# Side-chain swaps in a minibinder against a VCBS repeat-containing protein

The target is a VCBS repeat-containing protein from Bacteroidota.

Target sequence: MRKIYHAGLYLLTLLCSLSAYSQGQVKMTNLDTSNLSKEIKFTGKIKTAVRWADRSGAHIVITTETGETKSENAPSDDCRDAALYAYHYIVHKDSTYLIWKVHDFIKACPVDIEANFIKNTFQVTDLNNDGVAEVWLMYKTACHGDVSPCDMKIIMYQGQQKYAMRGQNKVQISEKEFYGGDYKYDKAFADGPEEFLEFAKKLWNKNIMQTWGE

Starting binder sequence: MSEEVRRAVEEYYRLVDERVREVRNKEQKRELRKELRERRKELRREFGRWFFFIDLGYLAYERIRAAQ

Predicted starting complex, target first:
Amino acid sequence: MRKIYHAGLYLLTLLCSLSAYSQGQVKMTNLDTSNLSKEIKFTGKIKTAVRWADRSGAHIVITTETGETKSENAPSDDCRDAALYAYHYIVHKDSTYLIWKVHDFIKACPVDIEANFIKNTFQVTDLNNDGVAEVWLMYKTACHGDVSPCDMKIIMYQGQQKYAMRGQNKVQISEKEFYGGDYKYDKAFADGPEEFLEFAKKLWNKNIMQTWGE
Amino acid sequence: MSEEVRRAVEEYYRLVDERVREVRNKEQKRELRKELRERRKELRREFGRWFFFIDLGYLAYERIRAAQ
């Protein structure tokens, strides 16, 4: 009897600790992409694929990048295109629904392209604890022949509501001088929950510096 | 600009000049552009924060265009 209570209390304490550890975060797992349903459509090479479940069903988010491809209707034969995508699907019973899609691109670039999700920035949260997840995407795009800043965006969806922060990442131009790093955010962020905007600002500032090849 | 960066820029321009003289057709132009794109990626990784005002991409592009 006493041994059972001690083991039970230990297990309950451990389970409570695990629950508190995950509080405010959405528990998501990597999606096995080798056997995706045919209803899950995407373009490009998968960069992130995750799943989670809630009251509305099974959620799937996939991010992709095409890499550089030959431009078809460019001023010269030497131009390249690149694109990135993100897809949010919900699977409920026998139906699959595309909830939103992100598409951004560089077209007809004669020099160097960047069109990439920023490493270690994809997140799924429930910051306002309303049971509707926030899906955070952060990526950069550029057609530049130098080391000038990339265009940078944070795109977040809560359900079908889009939130956007847009600007440039930041480069160091001398030992003491930096260029870029400014952003503007849309009306959704301005009028939305303060914790969404504060999270976006922290995410932007943590990942503000341009990197090369990572 | 540090001496190391200046030397790397000069070596890059020398490479462009030497290789542009060897180009004979559109296929060789495309391959040279690809090679120089990879070289610029390497230089950006090594020196990126000091290369802000040096346009290595557009200069190479223009020289290759004119090589016919």
């Amino acid at each position: 009897m006493r041994k059972i209570y001690h083991a039970g209390l230990y297990l309950l304490t451990l389970l409570c600790s695990l629950s508190a550890y995950s509080q405010g975060q959405v528990k998501m797992t990597n999606l096995d992409t080798s056997n995706l349903s045919k209803e899950i459509k995407f373009t490009g090479k998968i960069k992130t694929a995750v799943r989670w479940a809630d009251r509305s069903g099974a959620h799937i988010v996939i991010t992709t990048e095409t890499g550089e491809t030959k431009s078809e209707n460019a001023p010269s034969d030497d131009c390249r295109d690149a694109a990135l995508y993100a897809y949010h699907y919900i699977v409920h019973k026998d139906s699959t629904y595309l909830i939103w899609k992100v598409h951004d691109f560089i077209k007809a670039c004669p020099v160097d392209i960047e069109a990439n999700f920023i490493k270690n920035t994809f997140q799924v949260t429930d910051l306002n604890n309303d049971g509707v997840a926030e899906v955070w995407l952060m990526y950069k795009t550029a057609c530049h022949g130098d080391v000038s800043p990339c265009d940078m965006k944070i795109i977040m969806y809560q359900g079908q509501q889009k939130y956007a922060m847009r600007g440039q990442n930041k480069v160091q131009i001398s030992e003491k001088e930096f260029y870029g790093g400014d952003y503007k955010y849309d009306k959704a962020f301005a009028d939305g929950p303060e914790e969404f905007l504060e999270f976006a600002k922290k995410l932007w500032n943590k990942n503000i510096m341009q990197t090369w090849g990572e | 600009m540090s001496e190391e960066v200046r030397r790397a820029v000069e070596e890059y321009y020398r490479l462009v000049d030497e290789r542009v003289r060897e180009v004979r057709n559109k296929e060789q132009k495309r391959e040279l552009r690809k090679e120089l794109r990879e070289r610029r990626k390497e230089l950006r990784r090594e020196f990126g924060r000091w290369f802000f005002f040096i346009d290595l991409g557009y200069l190479a592009y223009e020289r290759i265009r004119a090589a016919q």

Every structure and outcome here reflects how a prediction model sees the interface, and none is a laboratory measurement.

## Tyrosine 13 to glutamate

The first swap replaces Tyr13 in helix 1 of the starting binder, which has no reliable placement on the target from which to read contacts. The variant ranks better and becomes the parent, the design on which further swaps are made and judged. Glu13 makes no consistent contact with the target, so the benefit is probably indirect.

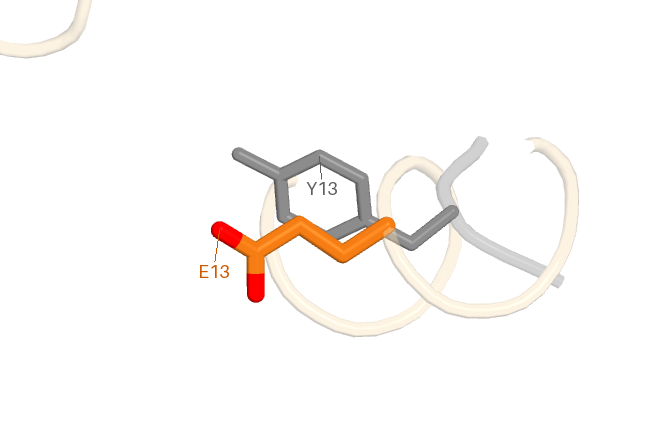
Tyrosine 13 to glutamate, with the old side chain gray and the new one orange; target residues, blue in close-ups, are too distant to appear. Here and below, any dashes link polar atoms that lie close in one sampled model; only those that persist from model to model count as bonds in the text.

## Arginine 49 to glycine

Arg49, in a binder loop, rests against the target's Gln172. With glycine here, computed binding goes up sharply, and the swap is kept. Gly49 only grazes target residues Val147, Val171, Gln172, Ile173 and Trp212, and the binder's Phe52 loses its packing against Val171. Removing a long, charged side chain may let the loop settle beside this largely nonpolar patch.

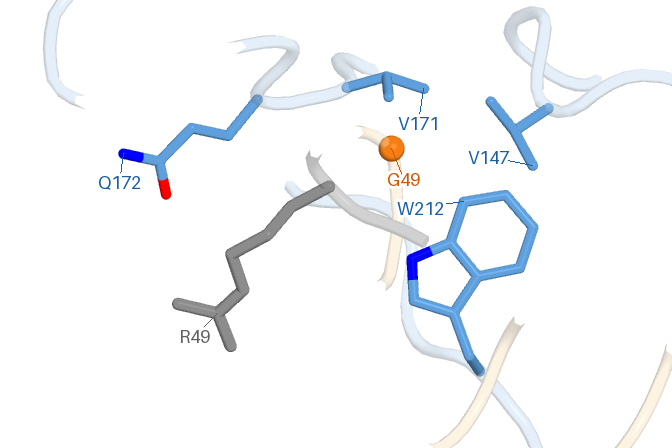
Arginine 49 to glycine, with target residues Val147, Val171, Gln172 and Trp212.

## Arginine 45 to tyrosine and glycine 48 to isoleucine

Arg45 in binder helix 2 lies against the target's Gly213, while Gly48 in the following loop brushes the target's Val147 and Trp212. The variant ranks far worse, and the parent stays. The binder can no longer be placed with confidence. Isoleucine may crowd or stiffen the loop, but either swap could be responsible.

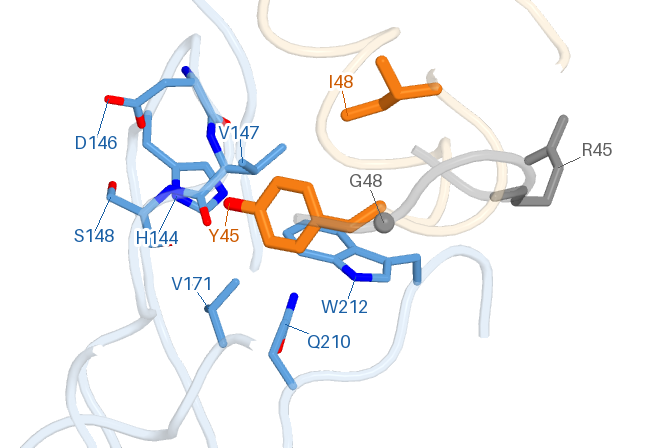
Arginine 45 to tyrosine and glycine 48 to isoleucine, overlaid on the parent's pose, with target residues including Asp146, Val147 and Trp212.

## Arginine 30 to asparagine

Arg30 in binder helix 2 sits near another positive charge, the target's Lys70. Predicted binding is essentially unchanged by the swap, so arginine remains. Asn30 packs against the target's Asp78. The repulsion it removes apparently costs little.

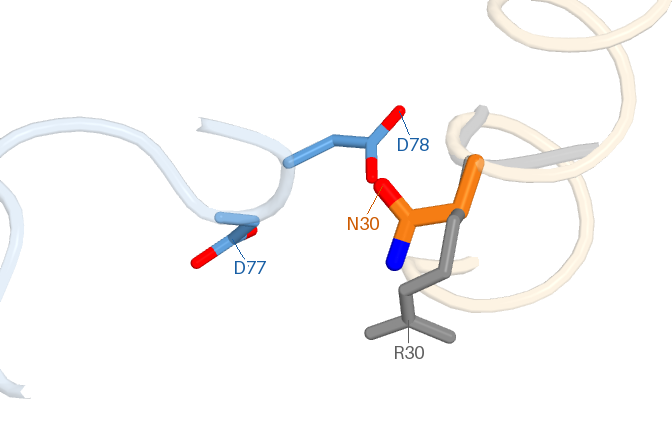
Arginine 30 to asparagine, with target residues Asp77 and Asp78.

## Arginine 37 to tyrosine and tyrosine 61 to methionine

Arg37 in binder helix 2 forms a salt bridge with the target's Asp78, close to its Arg80. Tyr61 in helix 3 hydrogen-bonds to the target's Ser76 and leans on its Pro110. Computed binding goes down steeply, and neither swap is kept. No dependable pose emerges. Losing contacts on both helices could explain this, though the effects cannot be separated.

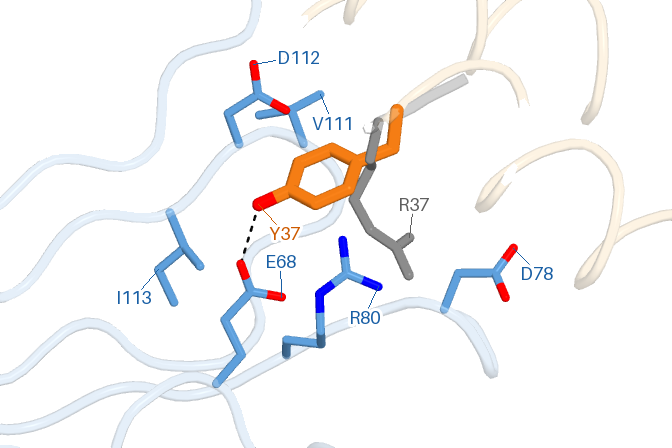
Arginine 37 to tyrosine, with target residues including Glu68, Asp78 and Arg80.

## Lysine 41 to asparagine

Lys41 in binder helix 2 has no lasting contact with the target. Predicted binding is much weaker with asparagine, and lysine is retained. The variant's placement is uncertain, which the contacts do not explain. Asparagine may destabilize the helix, or the lost charge may have attracted nearby acidic target residues.

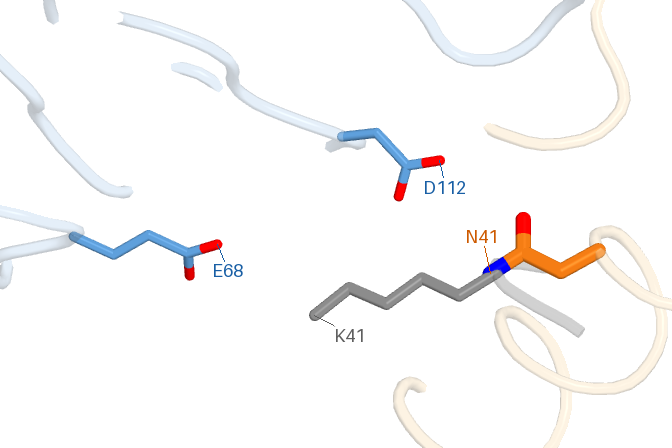
Lysine 41 to asparagine, with target residues Glu68 and Asp112.

## Arginine 33 to alanine and isoleucine 54 to tyrosine

Arg33 in binder helix 2 packs against the target's Asp78, and Ile54 in the binder loop lightly touches the target's Asp146. This variant ranks better, and both swaps carry forward. Ala33 and Tyr54 keep those same contacts, while the binder's Arg37 gains packing against the target's Arg80. Alanine may steady the helix or make room for Arg37, but neither swap can be credited alone.

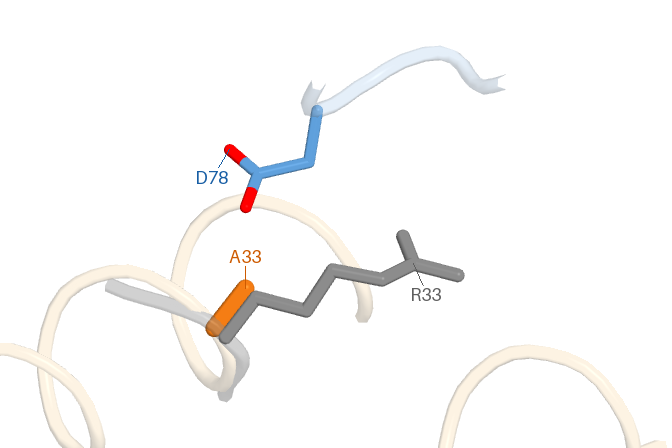
Arginine 33 to alanine, with target residue Asp78.

## Arginine 37 to tyrosine and tyrosine 61 to threonine

In this parent, Arg37 pairs with the target's Asp78 and lies against its Arg80, while binder Tyr61 rests on target Pro110. The double swap ranks far worse and is dropped.

Tyr37 hydrogen-bonds to target Glu68 and packs against Glu68, Arg80 and Asp112, and Thr61 bonds to the Pro110 backbone. Binder Arg44 trades its bond to the target backbone at Gly145 for one at His144. Binder Arg65 engages target Ser76 and Asp78, while binder Ala33 leaves Asp78. The new contacts apparently cannot replace the old. Both Tyr37 variants fare poorly, but both also remove Tyr61, so the cause remains unresolved.

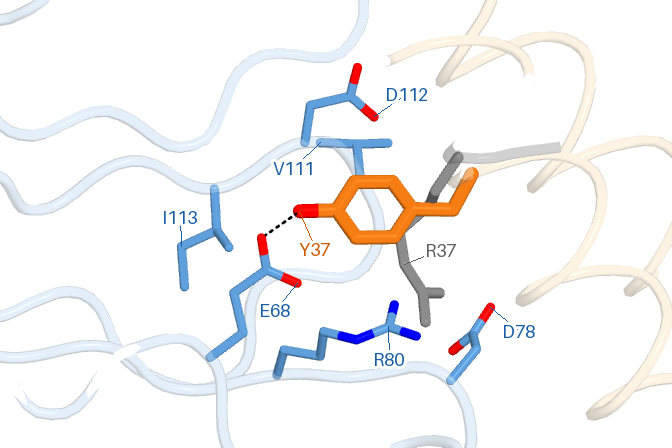
Arginine 37 to tyrosine, with target residues including Glu68, Asp78, Arg80 and Asp112.

## Arginine 40 to histidine

Arg40 in binder helix 2 makes a salt bridge with the target's Asp112. Computed binding goes down with histidine, and the parent stands. His40 hydrogen-bonds to Asp112, but binder Arg44 loses its bonds to the target backbone at Gly145 and Asp146. A shorter, mostly neutral side chain seems a poor substitute for the charge pair.

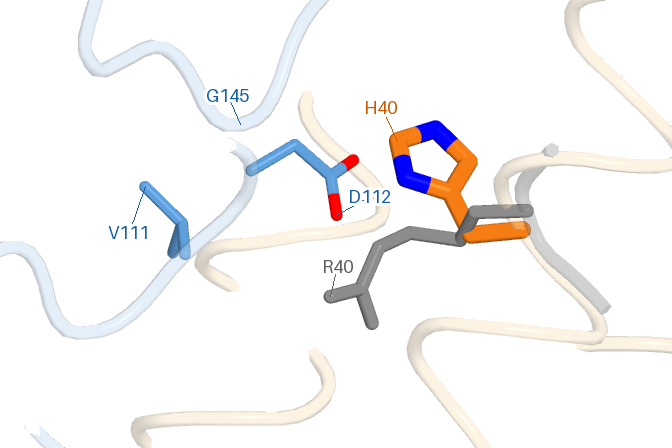
Arginine 40 to histidine, with target residues Val111, Asp112 and Gly145.

## Arginine 44 to glutamate

Arg44 lies one turn further along binder helix 2. On the target, it forms a salt bridge with Asp112, packs against Asp112, Val147 and Trp212, and hydrogen-bonds to the backbone of Gly145 and Asp146. Predicted binding is far weaker after the swap, which is discarded. The variant has no trustworthy pose. Glutamate probably repels Asp112, and it cannot donate hydrogen bonds to backbone carbonyls as arginine does.

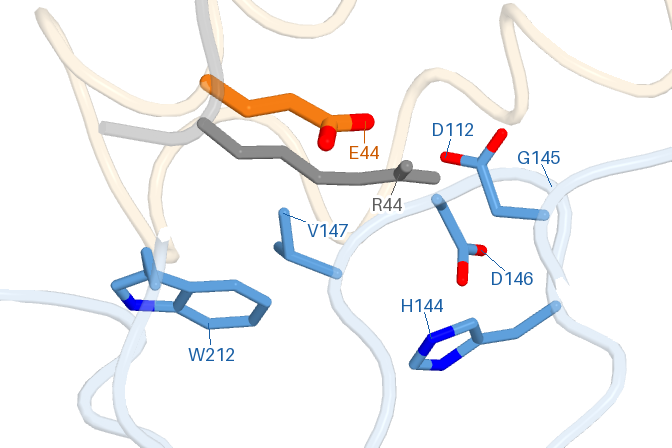
Arginine 44 to glutamate, with target residues including Asp112, Gly145, Asp146 and Trp212.

## Lysine 29 to arginine and glycine 57 to aspartate

Lys29 in binder helix 2 has no regular target partner. Gly57 in helix 3 shares a backbone-to-backbone hydrogen bond with the target's Gly145. Together the swaps rank far worse, leaving the parent in place. The binding position becomes uncertain. Aspartate is the likelier cause, since it adds bulk and charge where the backbones meet, but it is not tested alone.

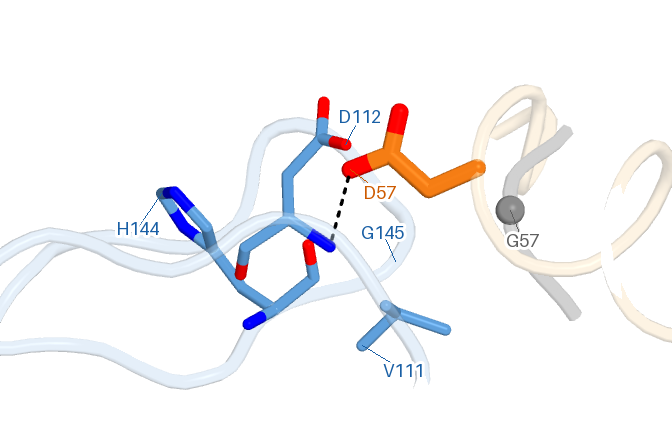
Glycine 57 to aspartate, with target residues Val111, Asp112, His144 and Gly145.

## Arginine 40 to tryptophan

This swap puts a large aromatic ring in place of binder Arg40, the salt-bridge partner of target Asp112. Computed binding goes down markedly, so arginine stays.

Trp40 hydrogen-bonds to Asp112 and the target's Gly145 backbone, and packs along Gly145, Asp146 and Val147. Binder Arg37 now touches target Val111, and binder Lys41 pairs with target Glu68 and touches Asp112. However, binder Arg44 loses its bonds to the target backbone, and binder Phe52 leaves target Ser148. Histidine and tryptophan both sacrifice the salt bridge and disturb Arg44, suggesting that this arrangement matters more than added contacts.

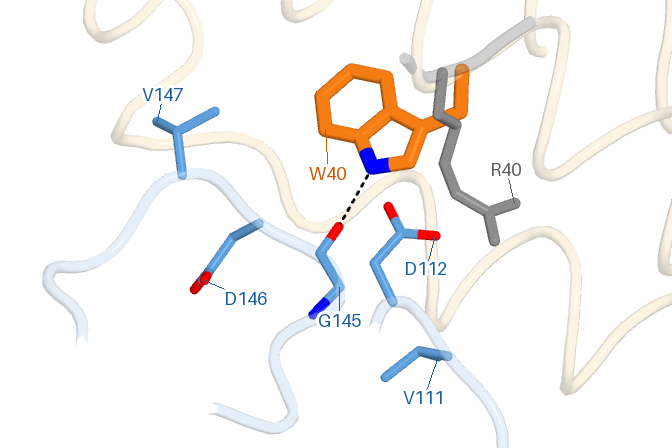
Arginine 40 to tryptophan, with target residues including Asp112, Gly145, Asp146 and Val147.

## Glycine 57 to threonine

Here the only residue changed is binder Gly57, whose backbone bonds to that of target Gly145. The variant ranks far worse and is set aside. Thr57 hydrogen-bonds to target Asp112 instead, and the binder shifts. Its Arg37 switches from target Asp78 to Glu68, and its Tyr61 reaches target Val111 and Asp112. Its Ala33 and Arg44 lose their packing against Asp78 and Asp112, respectively. Together with the aspartate variant, this suggests that position 57 has no room for such side chains.

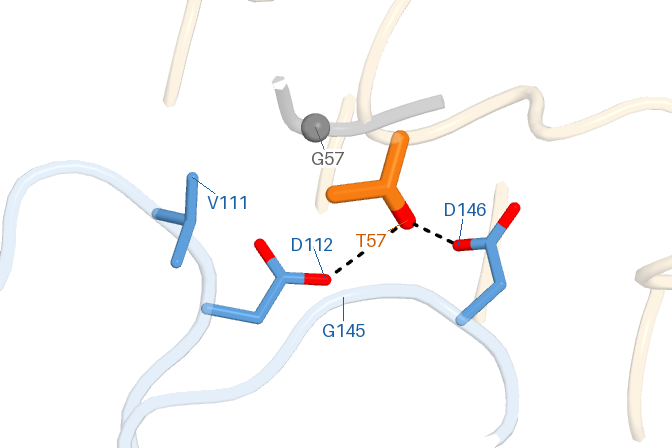
Glycine 57 to threonine, with target residues Val111, Asp112, Gly145 and Asp146.

## Phenylalanine 51 to leucine

Phe51 in the binder loop sits against the target's Val147. Predicted binding is stronger with leucine, and this variant becomes the parent. Leu51 touches the same valine, so the contacts do not explain the gain. The smaller nonpolar side chain may simply fit more easily.

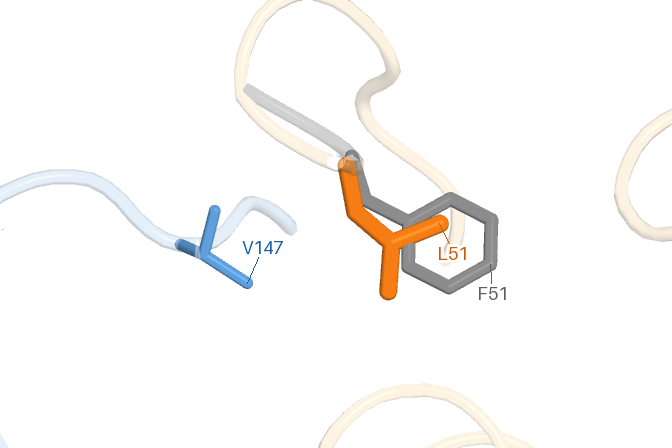
Phenylalanine 51 to leucine, with target residue Val147.

## Tyrosine 58 to leucine

Tyr58 in binder helix 3 packs against the target's Pro110, Val111 and Gly145. The variant ranks about level with the parent, which keeps its tyrosine. Leu58 only skims Val111 and Gly145, but binder Asp55 gains a hydrogen bond to the target's Asp146 backbone, perhaps offsetting the lost packing.

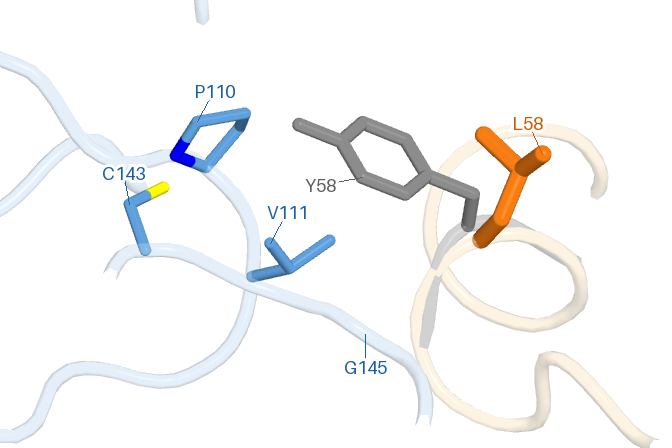
Tyrosine 58 to leucine, with target residues Pro110, Val111, Cys143 and Gly145.

## The resulting design and what the target favors

The best design carries Glu13, Ala33, Gly49, Leu51 and Tyr54. It ranks far better than the start, and its interface is predicted with confidence.

Final binder sequence: MSEEVRRAVEEYERLVDERVREVRNKEQKRELAKELRERRKELRREFGGWLFFYDLGYLAYERIRAAQ

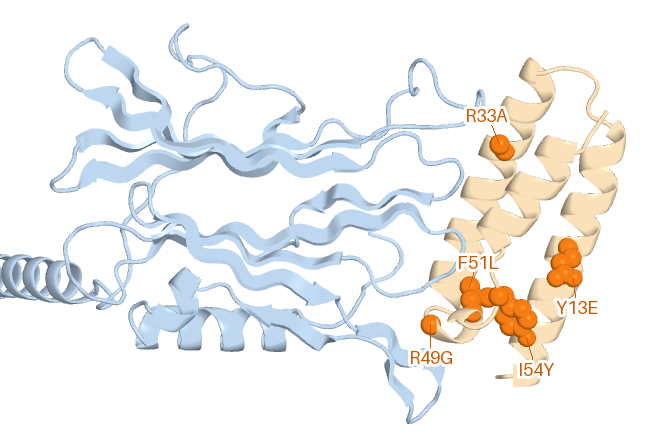
The whole final complex, with the target pale blue, the binder pale orange and side chains that differ from the start as orange spheres.

The predictions favor a binder built around the target's Asp112 and its Gly145 to Val147 loop. Binder positions 40 and 44 call for arginine: both pair with Asp112, and Arg44 also bonds to the loop's backbone. Glycine at 57 lets the two backbones meet.

In the binder's own loop, glycine is favored over arginine at 49 and leucine over phenylalanine at 51, with Trp50 and Phe52 supplying further packing. Binder Tyr58 and Tyr61 cover target Pro110, although 58 tolerates leucine.

The swaps to avoid, by these predictions, are charge reversal at 44, histidine or tryptophan at 40, added bulk at 57 and asparagine at 41. Changes at 37 and 61, or at 45 and 48, also warrant caution, though they are tested only in pairs. Extra contacts do not appear to repay disturbing the central arginines or the close approach of the backbones.